The target was a bacterial cupin.

Target sequence: MIDCVRRNRGMIRNINDVPMETIEMEGVKNASMAVMIGRSDGAPNFALRSITVEPGGYTPKHSHDFEHEVYVVEGSGTILLGEKMHDIKAGDVIYVEADLEHQFKAQGGELRFLCMVPAHRSCGEPTPGSEGGVS

Starting binder sequence: GKKEKERRKLIKKILRNIQLLMWDGDFDEAVKKLARFVKKKLKEGGLSKKDVREIIKTLDELKEKNPVFKEQIDYIKANLKKLLQ

Predicted starting complex, target first:
């Protein structure tokens, strides 16, 4: 039996206990991110991220070759899905198909959502001194 | 000239793609595709090793401003540095 990496069997974390970090990059305005569950926890298939957008802010307008599954935790705003804008609010779930252009914007107040993306690692391979282990 | 302007556009495009990889948390395969693209442009003469070193320097600046992406940026840098050997 070959284990990929040593990792936690489970863990519990409140999303409000993970510090959000402001993002400074082209195409992002007044947005912050934290990785809630990801590589450091040994998650093999999905990473769960929290994104907060302040009033007047937005995420990148872009597409990629994987999908998003999104849950709106708090607030309201809009999402661009391809050519159409949709209002979104707390409690909404959103599916973004691979290669579909999308962008989130906050409206009125802060918008916070959780976003799942694929997690891909060089896990399961015998690797000398791999840095992809558990913390 | 025309070739220098095209080179600058290419560098800007590569940096934009890297920033989107950072935002998306897109890893392993996407970074390897990026590295293969840069390797091709080095072979064709569309980029120089000096251009790649400039990109790496800009990534250090992005890392300083965006600590949440430290691991991703280090991974991208490692893949680009292999092309300078």

The structures here were predicted, and every effect on binding was calculated rather than measured at the bench.

The first design combined A30->R and T58->I in the binder, and the modelled interface deteriorated. Neither position, in helices 2 and 3 respectively, made a stable contact with the target before or after. The binder adopted a different pose, which contacts at these sites could not explain, and the starting design remained the current lead.

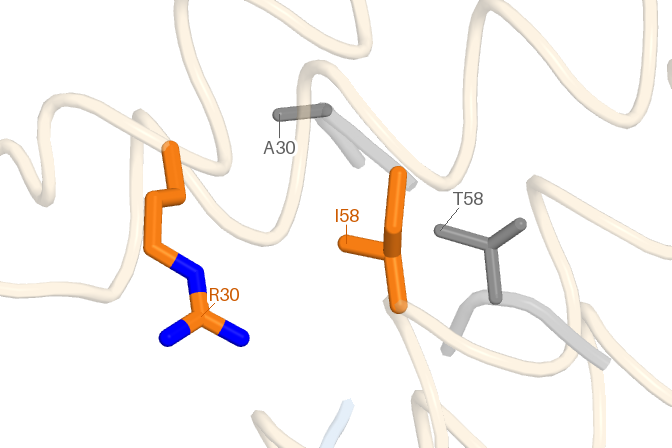
A30->R and T58->I, with the old binder superposed on the new pose, old side chains gray, new ones orange and no target residue (otherwise blue) near enough to draw. Here and below, any dashes link polar atoms that lie close in one sampled model; the description keeps to bonds found in a majority of the models.

With V68->I and A78->F, the binder was predicted to bind more tightly. Its loop residue 68 kept a backbone hydrogen bond to target E21, and the longer isoleucine also reached M33, A34 and V35 on a target strand. In helix 4, where alanine had made no lasting contact, F78 lay against target P126 and P128. Binder D28 also gained a hydrogen bond to the backbone of target S122. Either mutation could have helped by burying more nonpolar surface, and both were carried into the current lead.

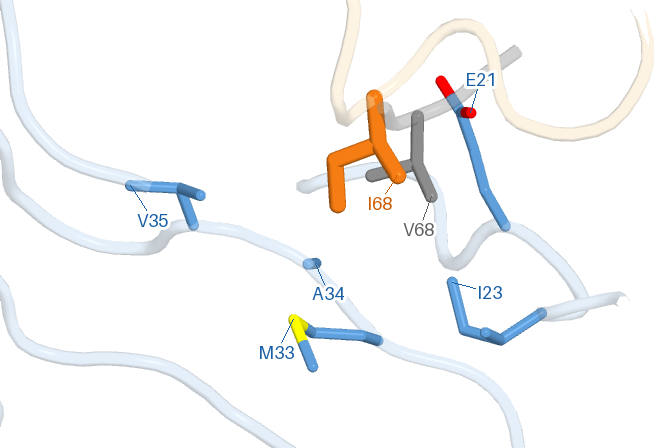
V68->I beside target E21, I23, M33, A34 and V35.

Adding N66->R and K70->F made the modelled interface deteriorate sharply. The binder's loop residue N66 had rested against target E24 and hydrogen bonded to its backbone, while K70 in helix 4 had no steady partner. The mutant could not be placed reliably on the target, so there were no new contacts to interpret, and the pair was dropped.

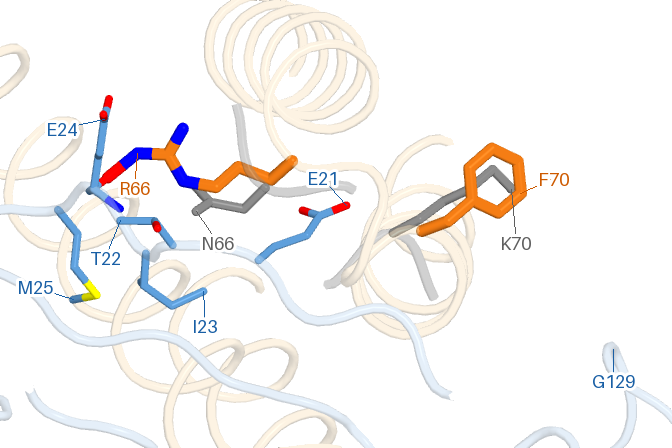
N66->R and K70->F with target E21 through M25 and G129.

Q19->N and D28->F gave a binder predicted to bind more weakly. In helix 1, N19 still touched target M25 but lost the hydrogen bond to the E26 backbone, perhaps because asparagine is a methylene shorter. Loop residue F28 stayed against target H120 and R121 without the aspartate's hydrogen bonds to the H120 and S122 backbones. The pose moved, with binder W23 leaving target M25 and binder E71 and Y75 leaving R121. Neither mutation was kept.

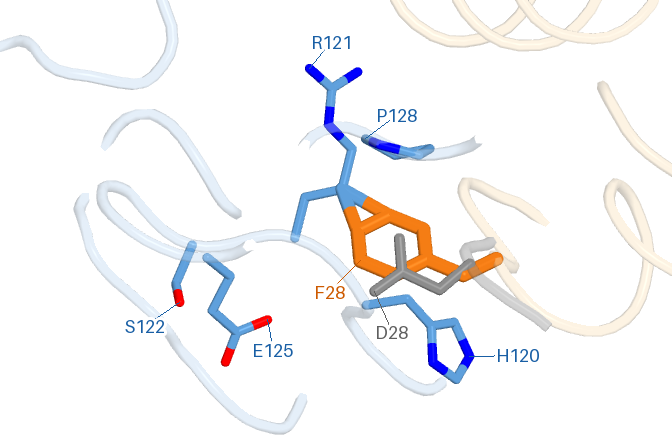
D28->F among target H120, R121, S122, E125 and P128.

The modelled interface also deteriorated with I68->Y, E71->Q and D74->W. Binder Y68 covered much the same strand surface and hydrogen bonded to the backbone of target V35, but the backbone bond to E21 disappeared, and neighbouring binder F69 traded target M33 for M25. The ring may have been too bulky here. In helix 4, Q71 gave up the salt bridge to target R121, and W74 lost the aspartate's contact with P128. The current lead stood.

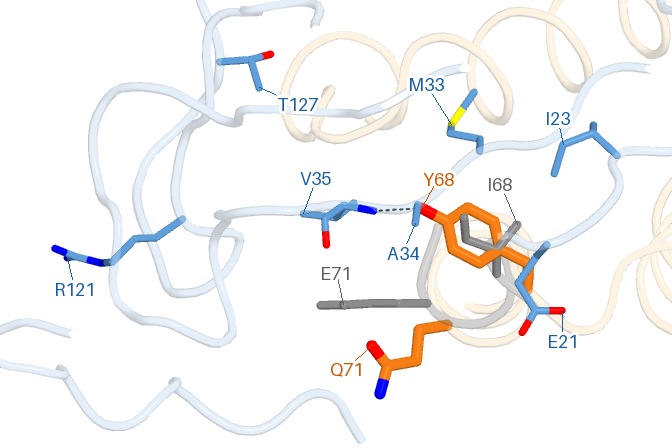
I68->Y and E71->Q with target E21, I23, M33, A34, V35, R121 and T127.

D26->Y together with E71->V left the modelled interface essentially unchanged. In the loop after the binder's first helix, tyrosine leaned on target F66 as aspartate had. Valine could not maintain the salt bridge to target R121, and binder Y75 lost touch with that arginine too. The bridge was therefore probably dispensable, unless the tyrosine made up for it. The pair was not adopted.

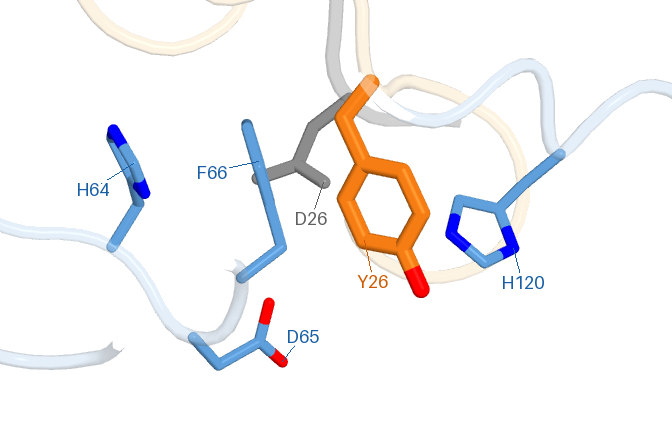
D26->Y near target H64, D65, F66 and H120.

The design carrying D24->Q and N66->H was predicted to bind more weakly. At the end of the binder's helix 1, Q24 preserved the hydrogen bond to target H62 and the contacts with H64 and F66. Binder H66 kept the bond to the target E24 backbone while adding one to E21 and touching I23, and binder K65 formed a salt bridge with E24. These apparent gains do not account for the result, although the short, charged aspartate may have suited the target histidines better. Both mutations were discarded.

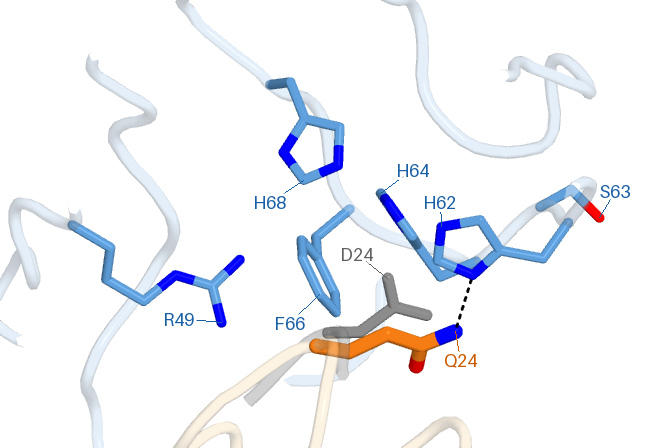
D24->Q facing target R49, H62, S63, H64, F66 and H68.

With D24->H, P67->K and I68->V, the modelled interface deteriorated markedly. Binder H24 retained the aspartate's partners, and loop position 67 only grazed target E21 in either form. V68 touched target E21, I23 and M33 but lost A34, V35 and the backbone bond to E21, while binder L20 came away from target P60. Valine had made that bond in the starting design, so removing the proline may have loosened the loop. The current lead was retained.

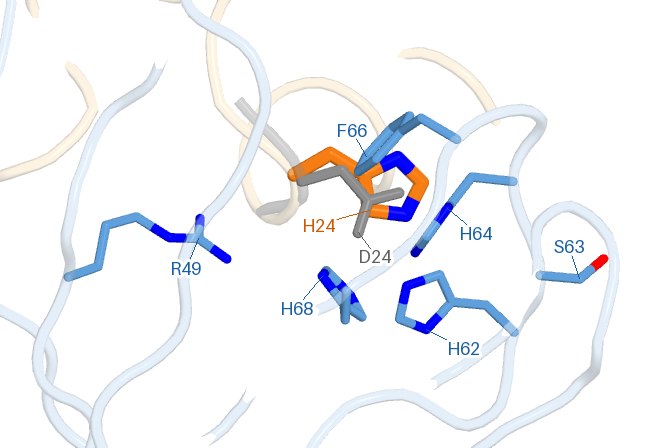
D24->H alongside target R49, H62, S63, H64, F66 and H68.

Introducing D26->R and K32->Y improved the modelled interface. Binder R26 kept the contact with target F66, extended to H120 and formed a salt bridge with D65, placing a positive charge where an acid had been near the target's carboxylate. Position 32 in helix 2 stayed clear of the target, making arginine the likelier contributor, though it was not tested alone. Despite losing the contacts from binder D28 to target S122 and from binder Y75 to target R121, this became the current lead.

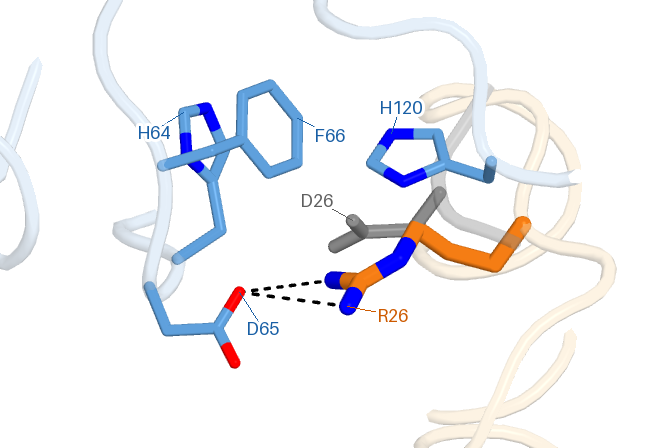
D26->R with target H64, D65, F66 and H120.

N17->H, F27->V and Y32->R yielded a binder predicted to bind more tightly. Positions 17, in helix 1, and 32 had no consistent target contacts in either form. Loop residue F27 had pressed against target R39 and R121, whereas valine merely brushed these and H120. The mutated residues' contacts offer no clear explanation, but the smaller side chain may have let its neighbours settle: binder I68 sat against target V35, and binder E71 now paired with target R39. The current lead took on all three mutations.

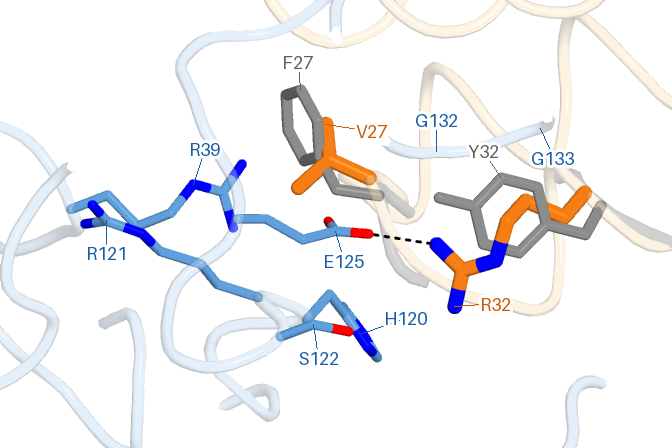
F27->V and Y32->R with target R39, H120, R121, S122, E125, G132 and G133.

After V27->P and R32->Y, predicted binding was much weaker. Binder P27 touched target H120, but the pose shifted, separating binder M22 from target M25, binder R26 from H120 and binder E71 from its salt bridge partner R39. Y32 again made no stable contact and had been tolerated earlier, so the backbone constraint of proline was the more plausible cause. The design was set aside.

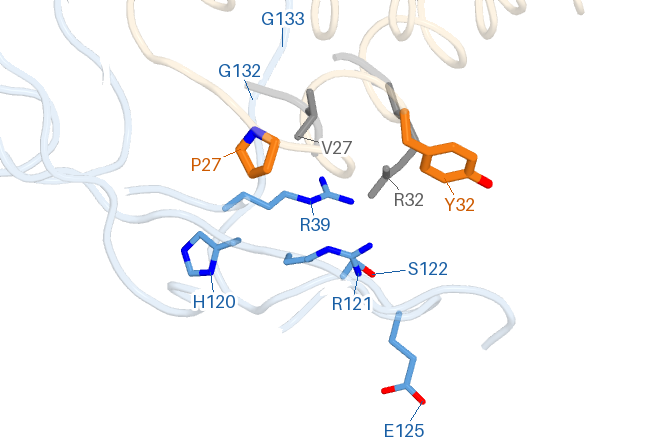
V27->P and R32->Y with target R39, H120, R121, S122, E125, G132 and G133.

The combination of M22->A, D24->S and N66->E caused a large deterioration in the modelled interface. In binder helix 1, A22 lost methionine's contact with target M25 and only skimmed R49, while S24 stayed beside H64 and F66 without hydrogen bonding to H62. Binder E66 held the bond to the target E24 backbone but brought its negative charge near E21, a likely repulsion. As the pose moved, binder Q19 lost its hydrogen bond to target E26 and binder R26 its salt bridge to target D65. None was carried forward.

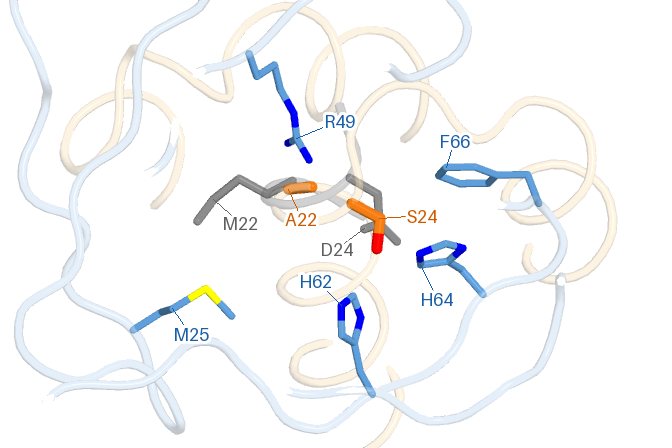
D24->S and M22->A near target M25, R49, H62, H64 and F66.

R26->F paired with F69->L was predicted to bind far more weakly. Binder F26 made only glancing contact with target A119, giving up the arginine's salt bridge to D65, hydrogen bond to H120 and contact with F66. The binder's loop residue 69 had spanned target I23 and M33, but leucine reached only I23. The pose shifted, and binder I68 left target V35. Both charge pairing and hydrophobic coverage had diminished, so either could have mattered, and the current lead stayed.

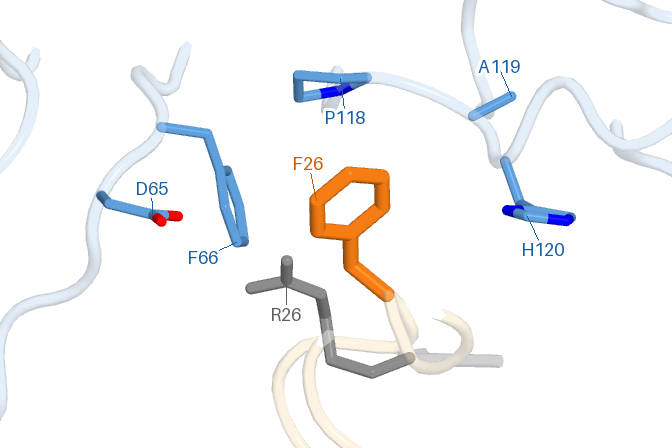
R26->F with target D65, F66, P118, A119 and H120.

The modelled interface deteriorated severely with R26->D, V27->L and I68->G. Binder D26 lost the arginine's interactions and lay only at the fringe of target H120 and R121, while L27 met F66 and P118 in an altered pose. Lacking a side chain, binder G68 abandoned target M33, A34 and V35, and its backbone bond to E21 went too. A new salt bridge from binder K33 to target D65 evidently did not compensate, and the design was rejected.

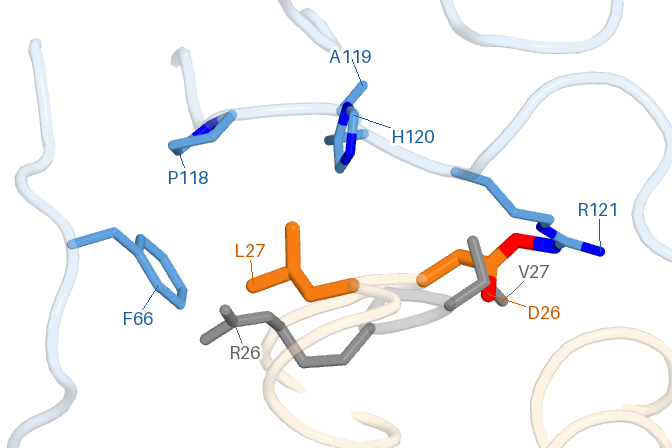
V27->L and R26->D, with the old binder superposed on the new pose, beside target F66 and P118 through R121.

Much weaker binding was predicted for D24->A with E71->Y. Binder A24 still touched target F66 but could not hydrogen bond to H62 and no longer reached H64. Binder Y71 exchanged the salt bridge with target R39 for marginal contact with R39 and S122. The pose moved, taking binder F78 off target G129. Losing these polar anchors may have let the binder slip, and neither mutation was retained.

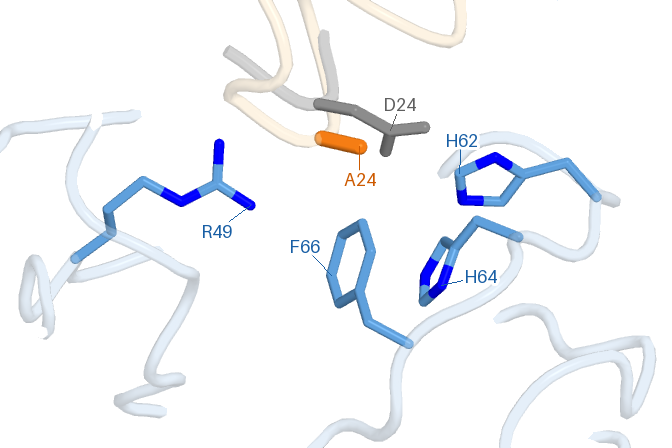
D24->A opposite target R49, H62, H64 and F66.

F69->I and E71->W made the modelled interface deteriorate substantially. Binder I69 lost target I23 and M33 and scarcely reached M25, suggesting, as with leucine, that an aliphatic side chain covered this patch less well than the ring. Binder W71 lay against target P128 instead of pairing with R39, while binder Y75 lost its own contact with P128. The current lead was unchanged.

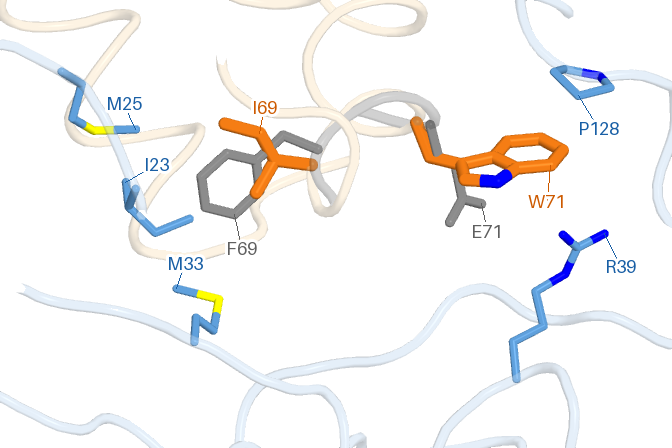
E71->W and F69->I with target I23, M25, M33, R39 and P128.

The best design overall carried N17->H, D26->R, F27->V, K32->R, V68->I and A78->F. Its interface was modelled with confidence, and it was predicted to bind far more tightly than the starting binder.

Final binder sequence: GKKEKERRKLIKKILRHIQLLMWDGRVDEAVRKLARFVKKKLKEGGLSKKDVREIIKTLDELKEKNPIFKEQIDYIKFNLKKLLQ

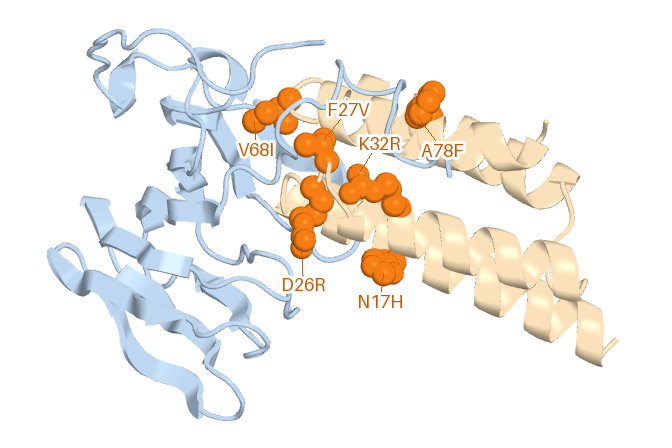
The whole final complex, with the target pale blue, the binder pale orange and side chains that differ from the start as orange spheres.

Since mutations always came in groups, the preferences at individual positions are inferences. The predictions favored a hydrophobic centre built on binder W23, which was never varied and nestled among target I23, M25, V28, M33, I51, T59 and P60. Around it, binder L20 covered target P60 and H62, M22 met M25, and Q19 hydrogen bonded to the E26 backbone. The target's strands were best served by the binder's N66 and P67, followed by a medium-sized hydrophobe, I68, and an aromatic ring, F69.

At the edges, the models favored binder D24 toward target H62, R26 toward target D65 and H120, and E71 toward target R39, with valine at 27 and the rings of Y75 and F78 over target P128 and G129. They disfavored designs that replaced D24, N66 or F69, put proline at 27, placed glycine or tyrosine at 68, or brought an acid near target E21.